Engineer: A phenylalanine on our target, the SprT-like domain-containing protein from Candidatus Berkelbacteria, sits against a tyrosine in a loop of our 78-residue minibinder.

The target sequence is: MEIIRDNNWLKFRLETIWTKHFPDVALKNNVFVRFGRKSKTRLGSITLGRRNTENPNTIITINGYFIDESIPEFVVDAVLSHELTHYAQGFCSPHEQAFRHPHRGGVVKNEMTGRGLDAILKAEKKWIKENWPNYIKKNS

The starting binder is: MKIEYPTADMSKEKQIKAIILIMINDVYLFFKTRKKIIERGKETGDKEETINQLKLLIKVFIEEQILKLLQIIKIINQ

Backbone model:
Amino acid sequence: MEIIRDNNWLKFRLETIWTKHFPDVALKNNVFVRFGRKSKTRLGSITLGRRNTENPNTIITINGYFIDESIPEFVVDAVLSHELTHYAQGFCSPHEQAFRHPHRGGVVKNEMTGRGLDAILKAEKKWIKENWPNYIKKNS
Amino acid sequence: MKIEYPTADMSKEKQIKAIILIMINDVYLFFKTRKKIIERGKETGDKEETINQLKLLIKVFIEEQILKLLQIIKIINQ
């Protein structure tokens, strides 16, 4: 079977990460995952859908460049893990908000480490540092 | 266990070894997660939710292991 990186592939990756590393985190709303625009700087994001509803959807968006299979699968998994950590911490999520500022004090890194995601986080940071500038130079 | 992730600049041998180590670690994680799901189910008493979580864990584990094997086969055939 040929593997195509589409939104269904992302759904499978997210389900895999959720089951392995976030089994305690309940699905409290609709969570969608998609490829977004090609961005030189933003690897992924988490947002709320329509806020004027009782239980807005959560939308995880992955950088459109990552459709390219030359970018390793573990890089995509690390970005998904980062966004799912935000969901677990209550950012753009119906879960109780644990921290006022999602990117201060290493709260994401600490939780990822505690969930057994330290190795993939380290690998992602190394790959980005060593490969992303050249990738962007060549492909943008 | 020291996990390395495969990259295109690695030799075929190194890429295959990295994938095998990831697969072995996933077996470990499978049993750890299975234990956590069962323990949480005993605490909540929700048997139906526990069964659904175990079914999903098994499905995801099998699919991921098959995909890793397919990756190894692809590298061998390069």

Analyst: Those are target F74 and binder Y5. Everything said here about structures and binding comes from computed predictions, with nothing measured. Each round edits the reference, the best binder so far.

Engineer: We begin with P to V at position 6, K to A at 59 and V to M at 60. Loop residue P6 grazes target P72 and F74. On helix 2, K59 forms a salt bridge with target E15, and V60 touches target E15 and T16. Is predicted binding better, worse or the same?

Analyst: Far worse, with no reliable placement on the target. Losing the bridge or crowding position 60 could be responsible.

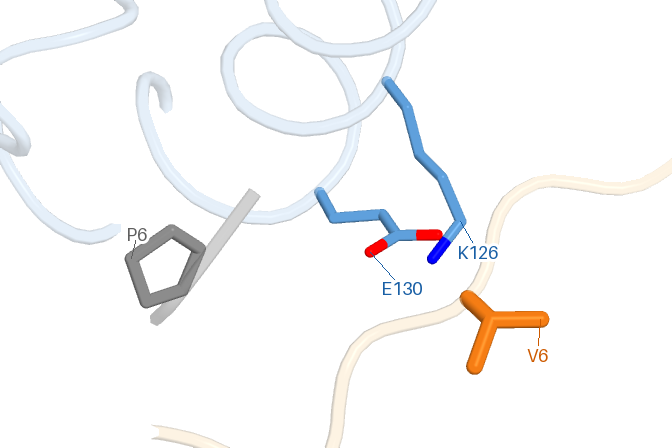
P to V at position 6, overlaid on the reference pose near target K126 and E130, with the old side chain gray, the new orange and target residues blue. Throughout, dashed lines are the polar contacts of just the one model drawn; the discussion ignores those that don't recur across predictions.

Engineer: Next come Y to F at position 5, L to S at 57 and L to E at 67. Y5 touches target F74, A119, I120 and A123; on helix 2, L57 meets target T19, and L67 target I3 and F12. Is the variant predicted to outperform the reference?

Analyst: No, it falls far short. F5 keeps its partners, but S57 only brushes T19, and E67 leaves F12, pairing with target R13 near the like-charged E73. Lost hydrophobic packing may contribute.

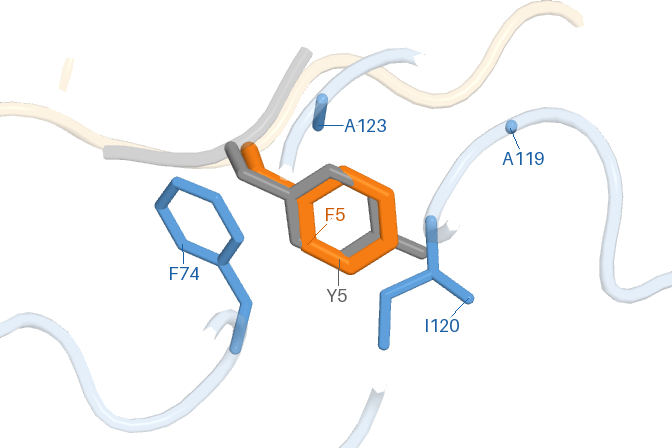
Y to F at position 5, with target F74, A119, I120 and A123.

Engineer: How does Y to M at position 5 alone, on that same patch, alter predicted recognition?

Analyst: It worsens greatly. M5 keeps target F74, I120 and A123 but loses A119, suggesting that a flexible chain covers this hydrophobic patch less well than a ring.

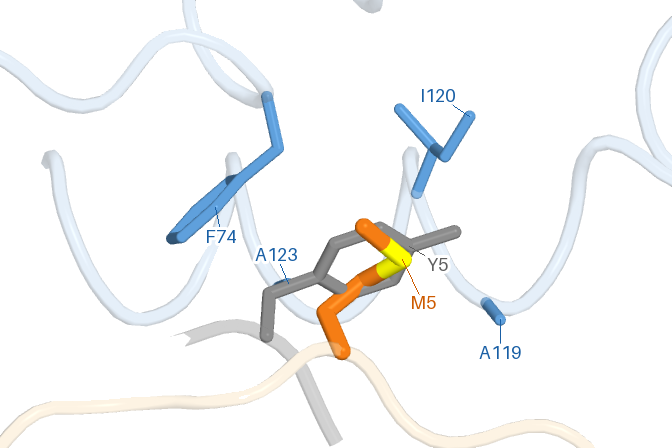
Y to M at position 5, with target F74, A119, I120 and A123.

Engineer: Take I to L at position 38, E to K at 43 and L to K at 57. The first two, on helix 1, lack steady contacts; L57 touches target T19. Which way does predicted binding move?

Analyst: Sharply downward. K57 hydrogen-bonds to T19's backbone, but salt bridges to target E15 and K20 disappear. The added positive charge may unsettle the interface.

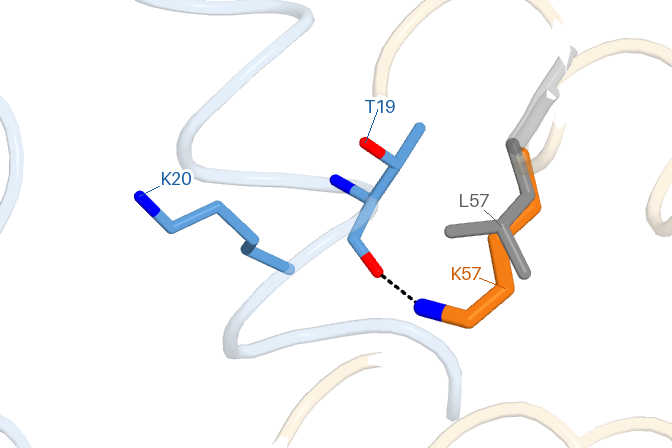
L to K at position 57, with target T19 and K20.

Engineer: Now E to W at position 64 and Q to R at 71, on helix 2. E64 bridges target R13 and K20 and touches T16; Q71 grazes target E73. Is the prediction better, worse or unchanged?

Analyst: Far worse, without a dependable pose. A bulky, neutral ring probably suits those positive partners poorly, though neither edit is isolated.

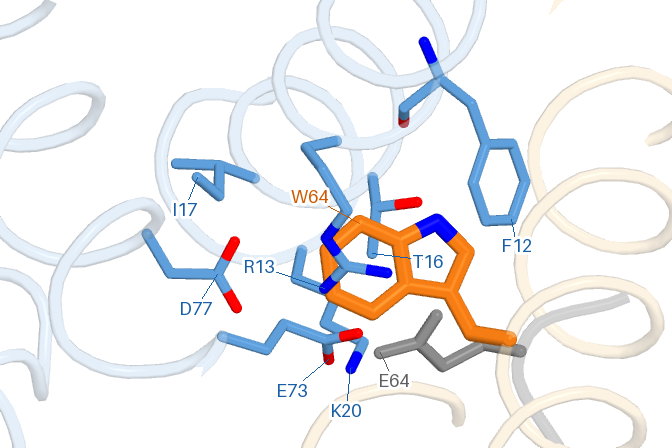
E to W at position 64, overlaid on the reference pose near target R13, T16 and K20.

Engineer: On helix 1, D26 pairs with target K20. Is D to E at position 26 expected to beat the reference?

Analyst: Yes, and it becomes the reference. E26 keeps the bridge, binder T33 gains target K20, and binder I37 and Q53 reach target P23, although binder K68 loses target E73. The longer acid may let helix 1 settle differently.

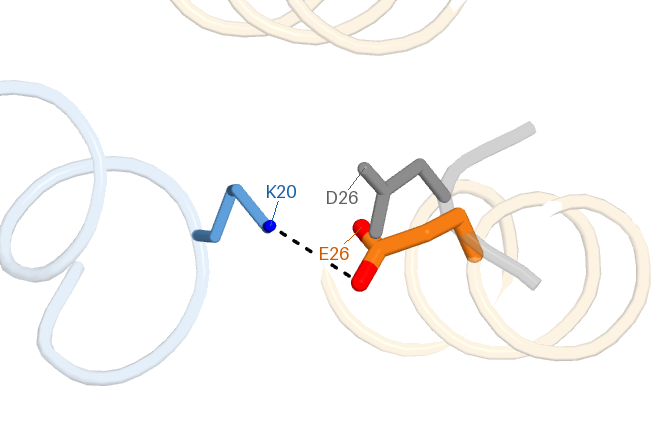
D to E at position 26, with target K20.

Engineer: K32, on helix 1, has no steady target contact. What does K to L at position 32 do to modelled recognition?

Analyst: It worsens. L32 makes no steady contact either, so the contacts don't explain it.

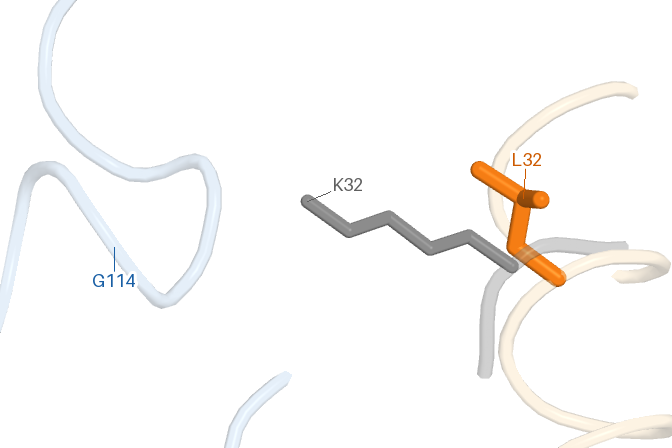
K to L at position 32, with target G114.

Engineer: Consider Y to W at position 5, on the target's F74 patch, and E to Q at 64, where the acid bridges target R13 and K20. Where does predicted binding go?

Analyst: Steeply down, and no convincing complex forms. Tryptophan may be too large, and glutamine cannot form salt bridges; either could matter.

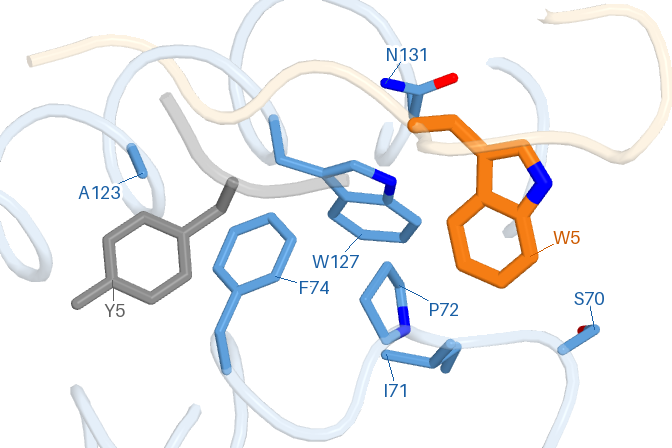
Y to W at position 5, overlaid on the reference pose near target F74, A123 and W127.

Engineer: From those same contacts, take Y to V at position 5 and E to D at 64, plus L to I at 56, where helix 2 touches target T19. Better, worse or level in the predictions?

Analyst: Far worse, again with no reliable pose. Valine may be too small for the patch, but its share is uncertain.

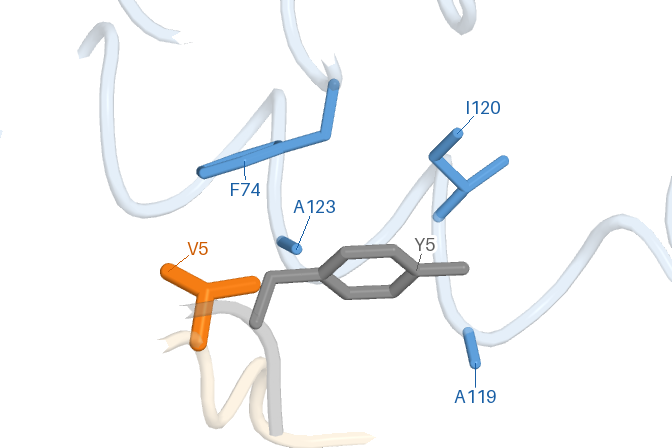
Y to V at position 5, overlaid on the reference pose near target F74, A119, I120 and A123.

Engineer: On helix 1, we have L to I at position 29 and T to A at 33. L29 touches target K20 and H21; T33 touches target K20 and P23 and hydrogen-bonds to K20's backbone. Is the pair predicted to outperform the reference?

Analyst: Yes, and both edits carry forward. I29 keeps its partners, A33 stays against K20 without the hydrogen bond, and binder K36 reaches P23. A smaller residue at 33 may allow a closer fit, though the credit cannot be divided.

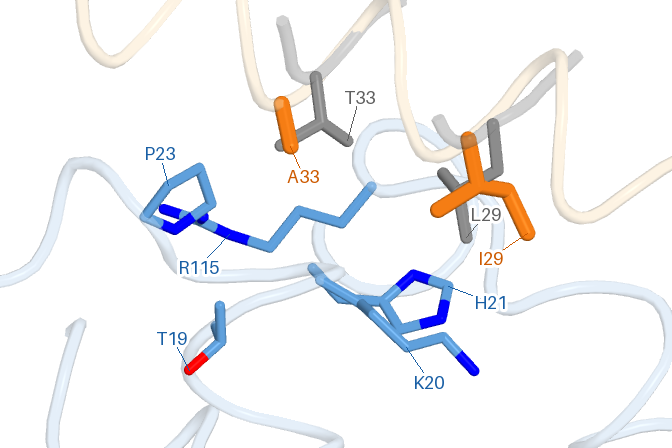
T to A at position 33 and L to I at 29, with target K20, H21 and P23.

Engineer: Next are E to D at position 26, L to S at 57 and E to D at 64. E26 bridges target K20, L57 touches target T19, and E64 bridges target R13 and K20. How does predicted recognition change?

Analyst: It improves, making this the reference. D26 bridges and rests against K20, S57 still meets T19, and D64 keeps R13 but releases K20. Binder R40 gains target V25's backbone, and binder V60 gains target F12 and E15. Each new residue has appeared in a lower-ranked design, so the benefit probably depends on context.

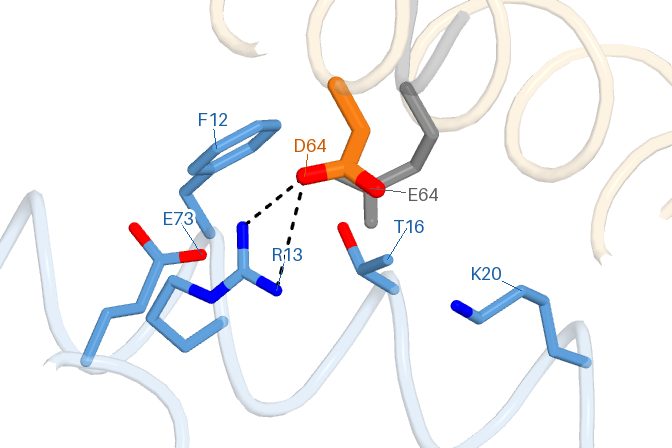
E to D at position 64, with target R13, T16, K20 and E73.

Engineer: I37, on helix 1, rests on target P23. In what direction, if any, does I to T at position 37 move predicted binding?

Analyst: It stays about level, and the reference stands. T37 only skims P23, suggesting that this contact contributes little.

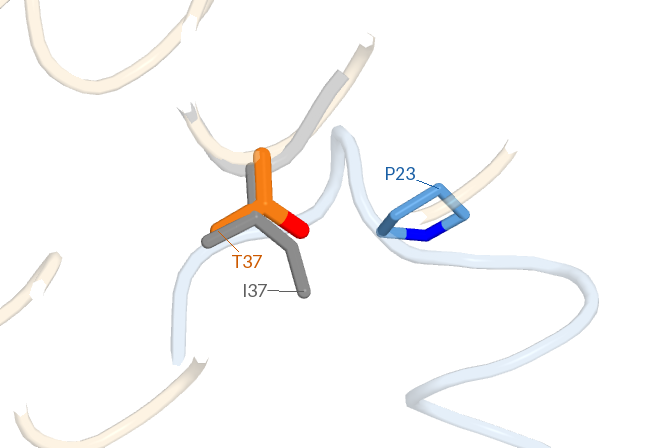
I to T at position 37, with target P23.

Engineer: Now D to A at position 26, R to A at 40 and D to R at 64. D26 bridges target K20, and D64 target R13. R40, on helix 1, hydrogen-bonds to the target backbone at P23 and V25 and touches D24 and A26. Is the prediction better, worse or the same?

Analyst: Far worse, with no trustworthy placement. Removing both acids and putting a positive charge beside R13 is a plausible cause.

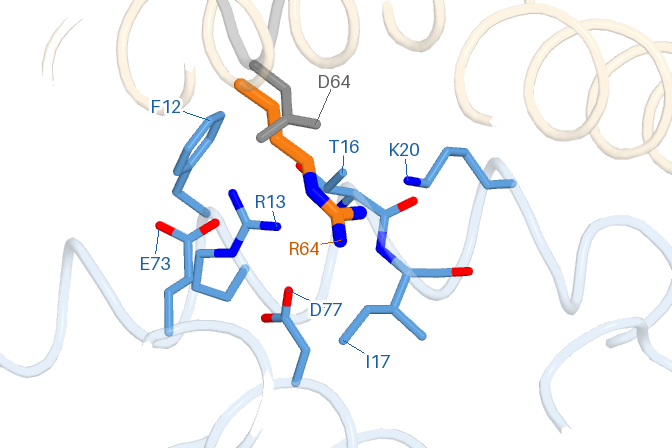
D to R at position 64, overlaid on the reference pose near target R13, K20 and E73.

Engineer: I29 touches target K20 and H21, while D64 pairs with target R13. Do I to D at position 29 and D to M at 64 beat the reference in the predictions?

Analyst: No, the variant underperforms. D29 loses H21, and M64 lies against target F12 and T16 without the salt bridge. Either loss could explain it.

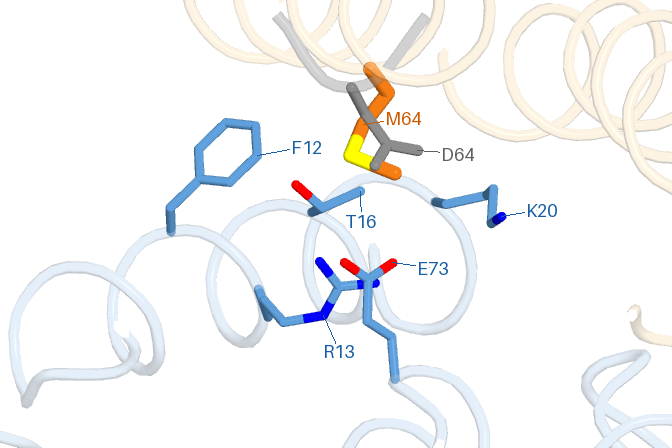
D to M at position 64, with target F12, R13 and T16.

Engineer: Take I to L at position 29, A to G at 33 and R to Q at 34. I29 meets target K20 and H21, A33 meets target K20 and P23, and R34 has no steady partner. How does modelled recognition respond?

Analyst: It is essentially unchanged, so the reference stays. L29 keeps only K20, G33 brushes target T19 and P23, and Q34 remains free. Binder I3 gains target A119, perhaps compensating.

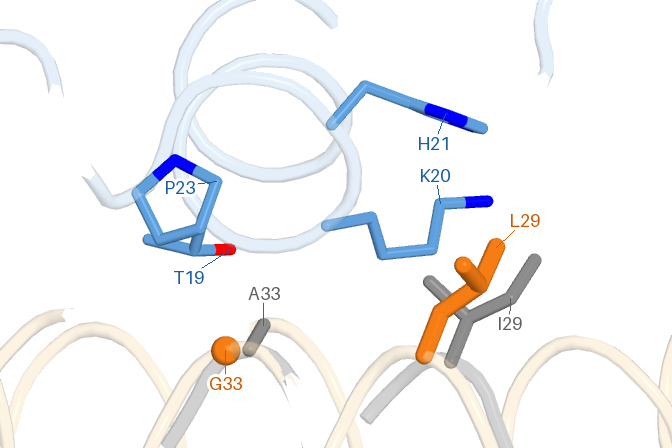
I to L at position 29 and A to G at 33, with target T19, K20, H21 and P23.

Engineer: R40 holds the target loop from P23 to A26. Which way does R to F at position 40 shift expected binding?

Analyst: It stays roughly put, and the edit is not kept. F40 lacks the backbone hydrogen bonds but still covers target D24 and A26, while binder K68 pairs with target E73. Packing may suffice here.

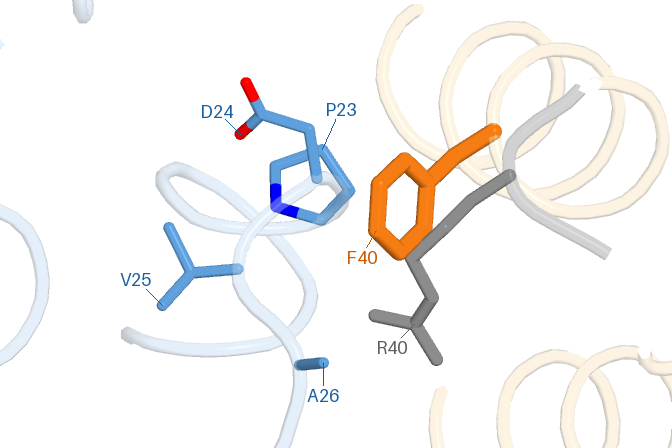
R to F at position 40, with target P23, D24, V25 and A26.

Engineer: Which design ranks best overall?

Analyst: The one with I29, A33, S57 and D64, and position 26 back at D. It is predicted to bind far better than the start, with a confidently modelled interface.

Its sequence is: MKIEYPTADMSKEKQIKAIILIMINDVYIFFKARKKIIERGKETGDKEETINQLKLSIKVFIEDQILKLLQIIKIINQ

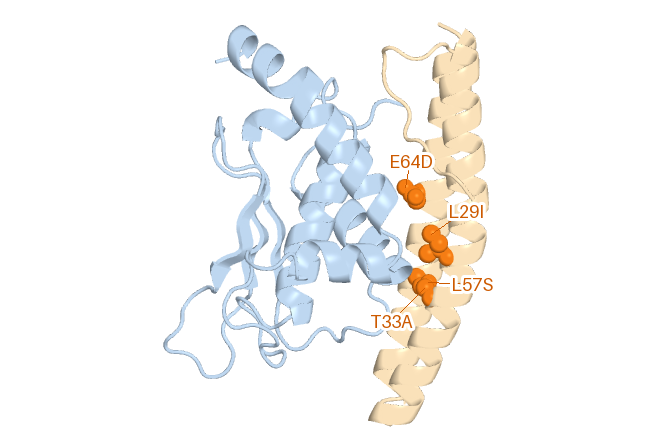
The final complex, target pale blue and binder pale orange, with side chains that differ from the start as orange spheres.

Engineer: What does this target want from a binder?

Analyst: The predictions favor tyrosine at binder position 5, against target F74, A119, I120 and A123, and acids at 26 and 64, facing target K20 and R13. They favor a hydrophobic residue at 29 and a small one at 33 beside target K20, with binder V60 and L67 covering target F12. Position 57 accepts serine in the final combination, 37 tolerates threonine, and 40 phenylalanine. They disfavor methionine at 5, leucine at 32, and every combination here that replaces Y5 or removes the negative charge at 64.